Residue-level recognition of a BRCT domain surface by a helical minibinder

The target was a BRCT domain-containing protein from an unclassified Peniophora fungus, possibly only one domain of it. The binder was a minibinder of 94 residues, a small, mostly helical protein.

Target sequence: MGRGTISVRSQAGSMPKTYAATSKHGAKAEGKSKLRDQLEAAGGTVTRTIRDGFVVEMSRVQRSVFMRDHPDTHLADLAVEGV
Starting binder sequence: SKEREIIQDLAIDIIVILKKIKEENKGKKISEKEKKEIIKKVKEVVKNSPILKEEKNRKLLIRLVQKNFENSDKPEPLKFSNKEIEELLEKALQ

Computed backbone of the complex, before any changes:
Amino acid sequence: MGRGTISVRSQAGSMPKTYAATSKHGAKAEGKSKLRDQLEAAGGTVTRTIRDGFVVEMSRVQRSVFMRDHPDTHLADLAVEGV
Amino acid sequence: SKEREIIQDLAIDIIVILKKIKEENKGKKISEKEKKEIIKKVKEVVKNSPILKEEKNRKLLIRLVQKNFENSDKPEPLKFSNKEIEELLEKALQ
Repeated sequence: MGRGTISVRSQAGSMPKTYAATSKHGAKAEGKSKLRDQLEAAGGTVTRTIRDGFVVEMSRVQRSVFMRDHPDTHLADLAVEGV
Repeated sequence: SKEREIIQDLAIDIIVILKKIKEENKGKKISEKEKKEIIKKVKEVVKNSPILKEEKNRKLLIRLVQKNFENSDKPEPLKFSNKEIEELLEKALQ
């Protein structure tokens, strides 16, 4: 099976999305380290540090589960193009 | 470039501020009190950013924020228009 890599973008599939994750309790260094650990434990990939949190890649399912378990964390959908 | 990365970081911080307020408001019209709160929070984000003394960088910042809302999957009530973003950010940036 080696016809090269076939890249098929499925609009109906579960794809990782980019979110800005921030804590209700602000950007304290101790709280940011905990937030990073929580995001990574949930299967998120942290790609960037921002003032009050992180940019993270997660699937919609991972985000939904994370928000249920961490109601004090905001996960804002980022449109990656242009930013 | 390092300047573009700095402006991108500022844009993300501002986008988070705007989305939090629209979500807390459940998409209602933004009141005068909320506009003042947005301006205050954006000023905090940008207060130590000397690269924003250049107009080109302020325009780029505004455009990055506008593009994020234009490209968002969110319903229209949870978005800011390009005009609203321009007005709020121009006031916050002086």

In the starting model, the binder laid its first helix across the target, with support from its third helix and the loop that follows. Binder E5 and D9 faced the target's R48, the E5 contact being a hydrogen bond from its backbone and the D9 contact a salt bridge. Binder I12 sat among the target's I50, V55 and L78, while K20 and E23 reached T22 and H74. In the loop, binder D73 paired with the target's K17. The site was thus mixed: a greasy patch bordered by charged and polar groups. Every structure and every binding effect described here was computed, not measured, and remains a prediction, however plausible. Each candidate below was compared with the parent, meaning the best design up to that point.

The first candidate carried Q8I, on helix 1, and binding to the target probably improved. Q8 had made only slight contact with the target's R48 and V83, whereas I8 lay firmly against R48. Binder E5 and K19 also gained salt bridges, with the target's R48 and D77. A plausible reason is that a nonpolar side chain suited the carbon-rich part of the arginine better than an amide did. Q8I was carried forward.

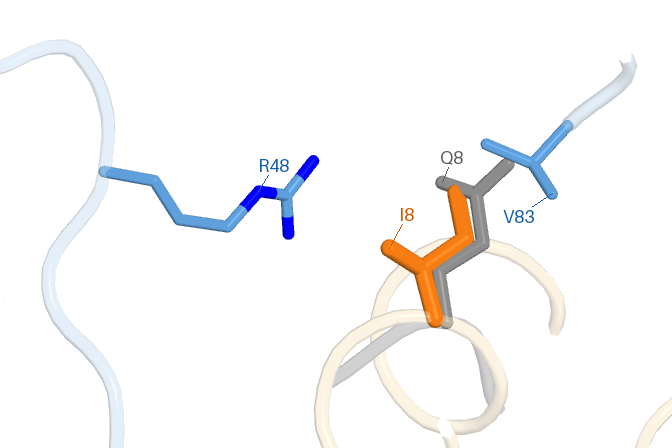
Q8I beside target residues R48 and V83, with the old side chain in gray, the new one in orange and the target's residues in blue. Dashes in these pictures mark polar contacts in a single prediction; the text goes by what most predictions agree on, which may be fewer bonds.

The next candidate combined E44Q+K74R, on helix 2 and in the loop after helix 3. On this prediction, the pair would make binding no different, and the parent stayed. E44 had only grazed the target's R51; Q44 formed a hydrogen bond to it through its backbone. K74 had sat near the target's R63, a like charge, while R74 formed a salt bridge with D77. These contacts look like gains, so they do not explain why the prediction failed to move.

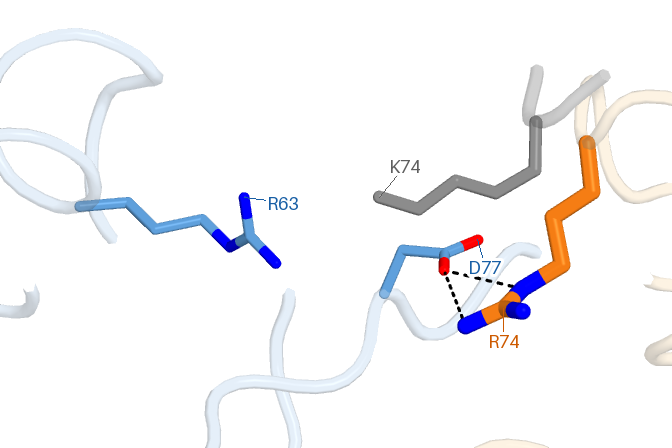
K74R beside target residues R63 and D77.

L64M, on helix 3, followed. Relative to the parent, it made an equivalent predicted binder and was not adopted. L64 had packed against the target's V83, and M64 touched G82 and V83 only lightly. Both side chains are nonpolar and similar in size, which may be why the looser contact cost little.

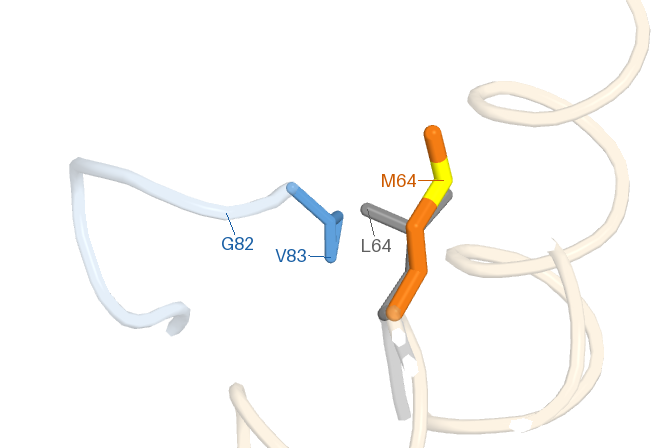
L64M beside target residues G82 and V83.

E44D returned to helix 2. The predicted change in binding was nil, so E44 was kept. The shorter acid formed a salt bridge with the target's R51, which E44 had only brushed, but binder K19 lost its salt bridge with D77. One charge pair gained and another lost may have roughly cancelled.

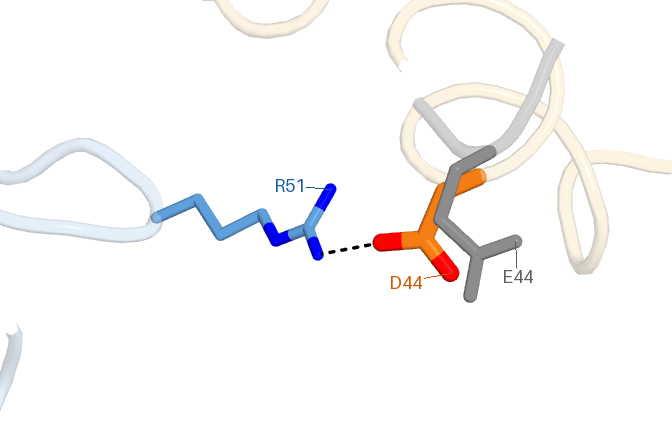
E44D beside target residue R51.

D13E lengthened an acid on helix 1 by one carbon. Its predicted effect on binding was favorable, and it joined the parent. D13 had made slight contact with the target's I50 and R51. E13 packed against I50, R51 and D52, and its side chain hydrogen-bonded to the backbone of R51 and D52. It did so despite lying near the like charge of D52, and despite the loss of the salt bridge between binder K19 and the target's D77. The extra reach of glutamate is the likely reason.

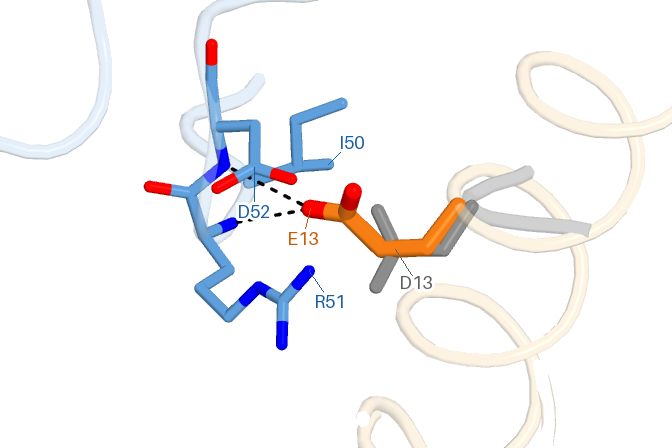
D13E beside target residues I50, R51 and D52.

I12M+N68V changed helix 1 and helix 3 together. Predicted affinity was severely diminished versus the parent, and neither substitution was kept. I12 had packed against the target's I50, V55 and V83, and N68 had lightly touched D77, L78 and A79. With both changed, the modelling no longer settled on a trustworthy way for the two proteins to dock, so there were no new contacts to interpret. The pair cannot show which substitution did the harm.

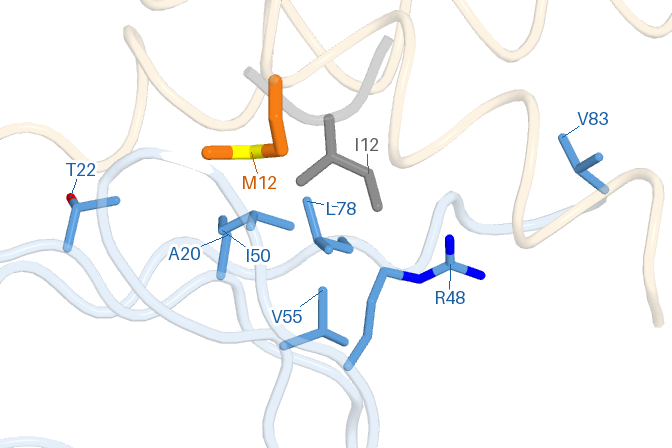
I12M beside target residues A20, T22, R48, I50, V55, L78 and V83.

V45Q, on helix 2, was tried next, and binding to the target probably improved. V45 had only skimmed the target's R51, while Q45 formed a hydrogen bond with D52. An amide can hydrogen-bond with a charged neighbor and a valine side chain cannot, which probably accounts for the gain. Q45 became part of the parent.

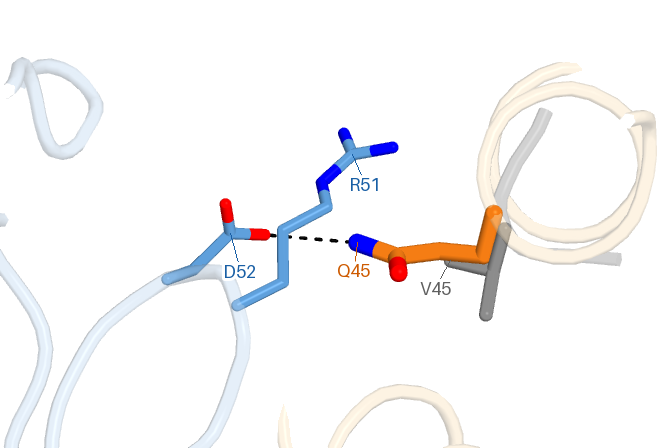
V45Q beside target residues R51 and D52.

K19S+K67N replaced two lysines, one on helix 1 and one on helix 3. On this prediction, the pair would make binding stronger, and both were carried forward. The direct contacts do not show why. K19 gave up a side-chain hydrogen bond to the backbone of the target's D77, leaving S19 in slight contact with H74 and A76; position 67 moved from a light touch on E81 to one on A79. The gains lay at other binder residues: I12 now packed against V83, I15 against L78 and N68 against V80. Which substitution mattered more is unknown.

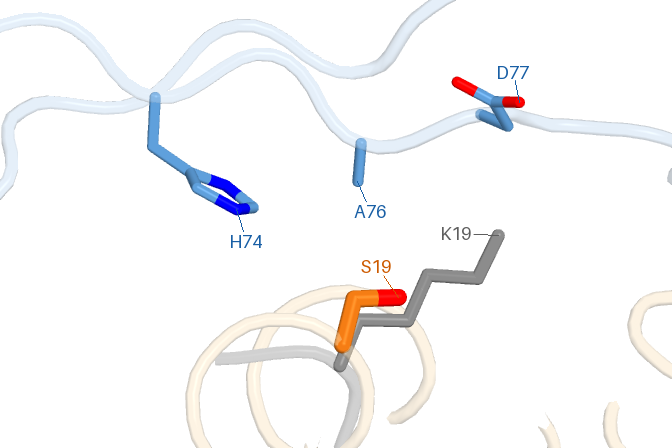
K19S beside target residues H74, A76 and D77.

I8L revisited the first position altered. Relative to the parent, it made an equivalent predicted binder, and I8 stayed. L8 kept the packing on the target's R48 and added V80 and V83, while binder N71 gained a side-chain hydrogen bond to the backbone of A79. Against this, I12 lost its packing on V83. Leucine and isoleucine are alike in size and greasiness, so a similar result is unsurprising.

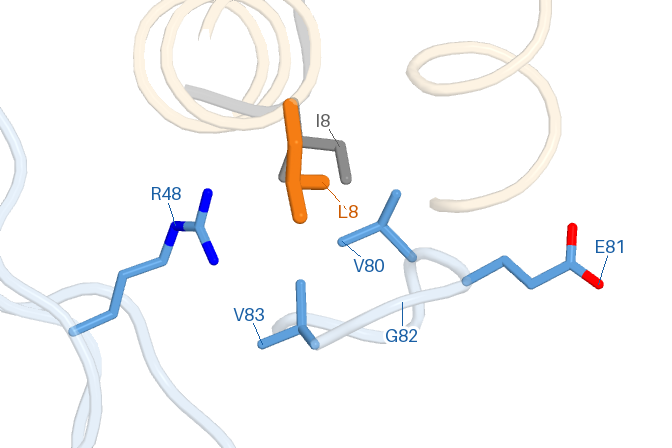
I8L beside target residues R48, V80, E81, G82 and V83.

D73Q removed a negative charge from the loop. The predicted change in binding was again nil, and D73 remained. D73 had formed salt bridges with the target's K17 and R60 but sat near the like charge of D77; Q73 only grazed K17. Losing attraction and repulsion together may explain the balance.

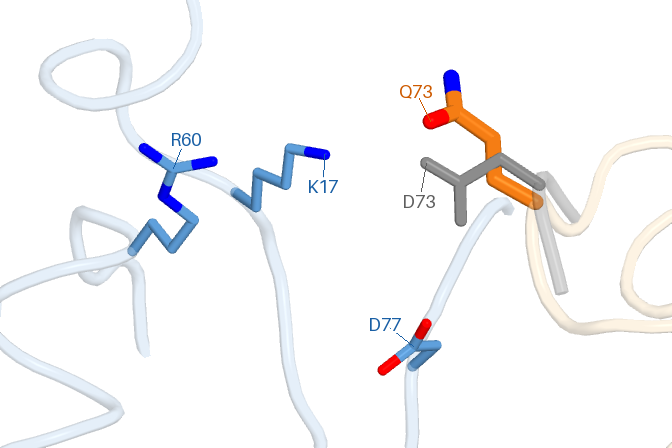
D73Q beside target residues K17, R60 and D77.

N68K placed a long, charged side chain on helix 3. Its predicted effect on binding was detrimental, and it was dropped. N68 had packed against the target's V80 and hydrogen-bonded through its side chain to the backbone of A79. K68 bonded instead to the backbone of D77 and lost the V80 packing. Binder D73 also lost its salt bridge with R60. The larger, charged lysine probably fitted this spot less well than the compact amide.

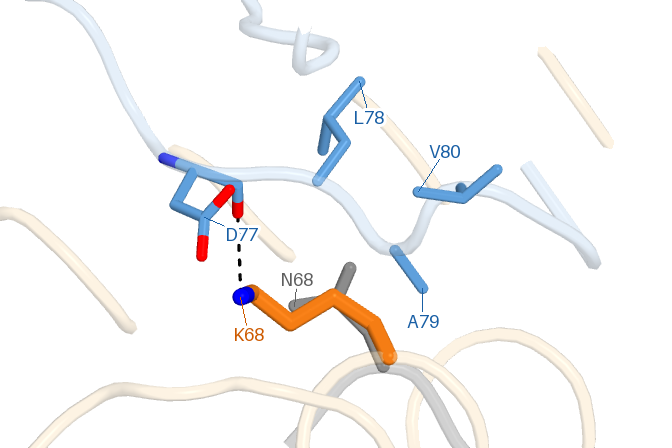
N68K beside target residues D77, L78, A79 and V80.

Q45L+N68V made two polar positions greasy. Predicted affinity was greatly diminished versus the parent, which was retained. L45 lost the hydrogen bond with the target's D52 and only brushed R51. V68 packed against L78 but lost both the bond to the backbone of A79 and the packing on V80. Loss of hydrogen bonding at both places is a reasonable explanation, though their shares cannot be separated.

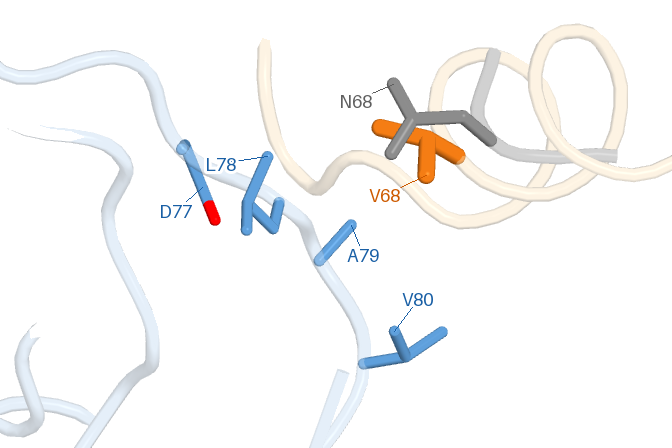
N68V beside target residues D77, L78, A79 and V80.

N67K+K74D altered charge at two places. Binding to the target probably persisted unchanged, and the parent stood. K67 formed a salt bridge with the target's E81, where N67 had lightly touched A79. K74 had packed on D77 while lying near the like charge of R63; D74 instead put a negative charge near D77. The new attraction and the new repulsion may have offset each other.

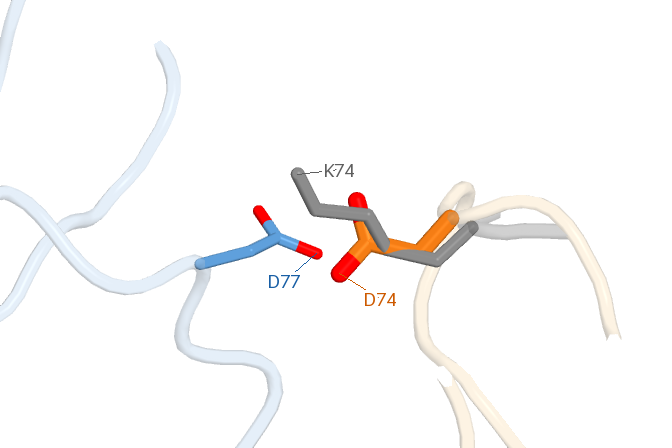
K74D beside target residue D77.

I8Y put an aromatic ring at position 8. On this prediction, it would make binding weaker, and I8 was kept. Y8 still packed against the target's R48 and added V80, but binder E5 lost its backbone hydrogen bond to R48 and I12 lost its packing on V83. The bulk of tyrosine may have disturbed these neighbors.

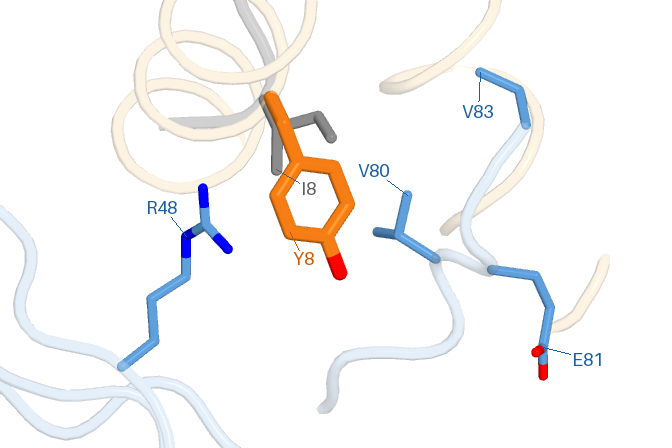
I8Y beside target residues R48, V80, E81 and V83.

N71Y tested another large aromatic, near the end of helix 3. Relative to the parent, it made a poorer predicted binder and was set aside. N71 and Y71 alike made only slight contact with the target's A79, so the added size bought nothing there. Elsewhere, binder K20 lost its side-chain hydrogen bond to the backbone of S23, and N68 lost its packing on V80, although it gained a bond to the backbone of D77. Crowding is a possible cause.

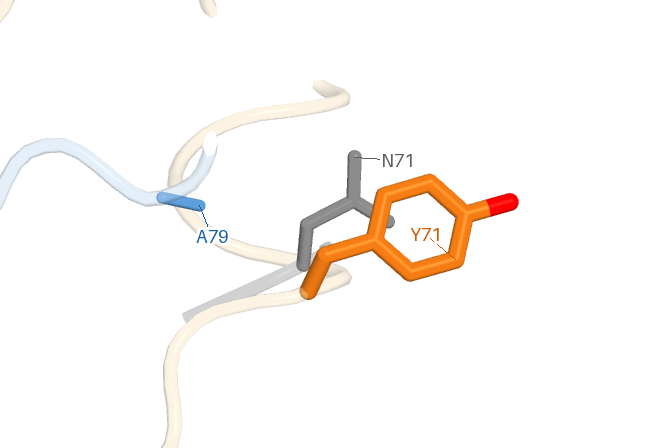
N71Y beside target residue A79.

I15M+N68D paired substitutions on helices 1 and 3. Binding was predicted to decrease, and the parent was unchanged. M15 kept the packing of I15 on the target's L78, and D68 kept the side-chain bond to the backbone of A79, exchanging V80 for L78 and A79 as packing partners. Binder I12, however, lost its packing on L78 and V83. That loss may explain the result, but it cannot be assigned to either substitution.

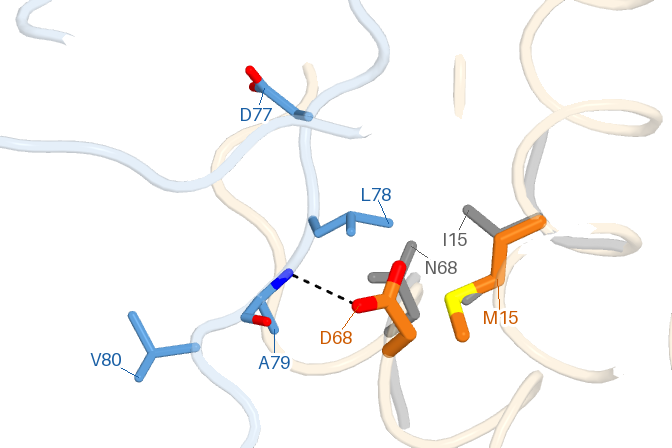
I15M and N68D beside target residues D77, L78, A79 and V80.

V16S exchanged a greasy residue on helix 1 for a small polar one. Its predicted effect on binding was strongly detrimental, and V16 was retained. V16 had packed against the target's T22. With S16, the modelling gave no dependable docked arrangement, so no new contacts can be read. The loss of nonpolar bulk is the likeliest reason.

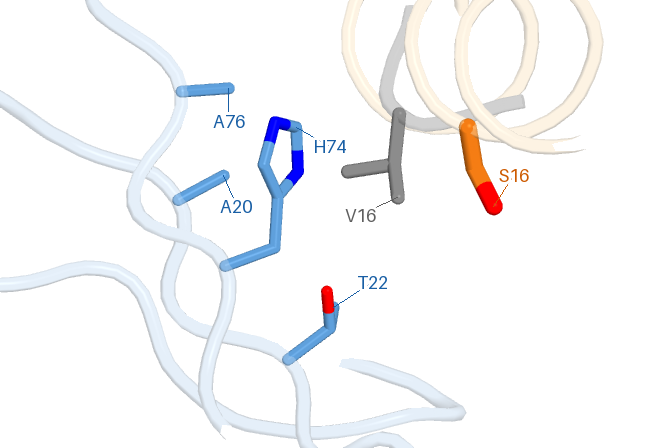
V16S beside target residues A20, T22, H74 and A76.

Q45N shortened the amide on helix 2. Predicted affinity was retained from the parent, and Q45 stayed. N45 exchanged the hydrogen bond with the target's D52 for bonds to R51 from both its backbone and its side chain. Binder I12 lost its packing on V55, and E13 lost its packing on I50 and D52. The kept amide chemistry may explain why the overall result held.

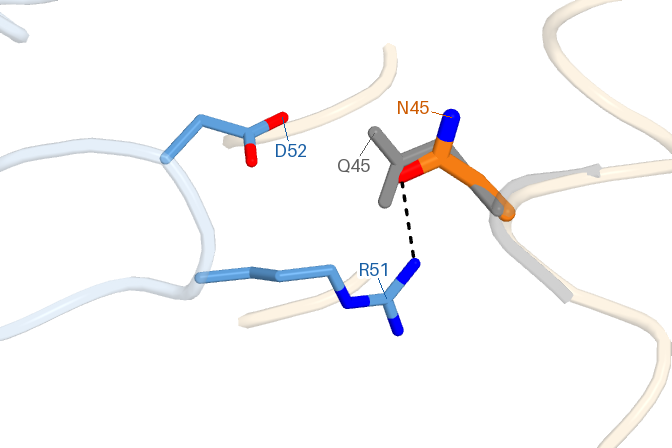
Q45N beside target residues R51 and D52.

That was the last candidate. The best design was therefore the one reached with K19S+K67N, carrying Q8I, D13E, V45Q, K19S and K67N together, and it was predicted to bind far better than the starting design.

Final binder sequence: SKEREIIIDLAIEIIVILSKIKEENKGKKISEKEKKEIIKKVKEQVKNSPILKEEKNRKLLIRLVQNNFENSDKPEPLKFSNKEIEELLEKALQ

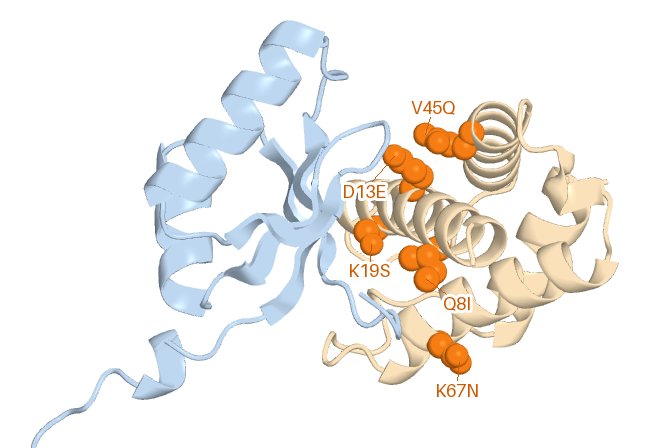
The whole final complex, with the target in pale blue, the binder in pale orange and the side chains that differ from the start as orange spheres.

Taken together, the predictions favor a binder whose first helix carries most of the interface. Position 8 wants a branched aliphatic side chain against the target's R48: isoleucine and leucine were equivalent, while glutamine and tyrosine were poorer. Position 16 needs valine's greasy bulk rather than serine. Position 12 is best left as isoleucine, packed among I50, V55, L78 and V83, though methionine was tried there only alongside N68V. Position 13 favors glutamate, whose reach meets the backbone of R51 and D52, over aspartate. E5 and D9, which pair with R48, were never varied, but their charge suits it.

On helix 2, position 45 favors an amide near R51 and D52; valine was poorer, and leucine fared badly in company with N68V. On helix 3, asparagine suits position 68, beside V80 and the backbone of A79. Lysine alone was worse there, and valine and aspartate appeared only in losing pairs. Position 71 should not be given a bulky tyrosine. Serine at 19 and asparagine at 67 helped as a pair, for reasons the contacts leave open. Positions 44, 64 and 73 tolerated the changes tried, as did 74 within its pairs, so a new salt bridge at the rim should not be expected to strengthen binding by itself. The things to avoid are polar replacements in the greasy core, oversized side chains at 8 and 71, and the loss of hydrogen-bonding groups where the target offers polar partners.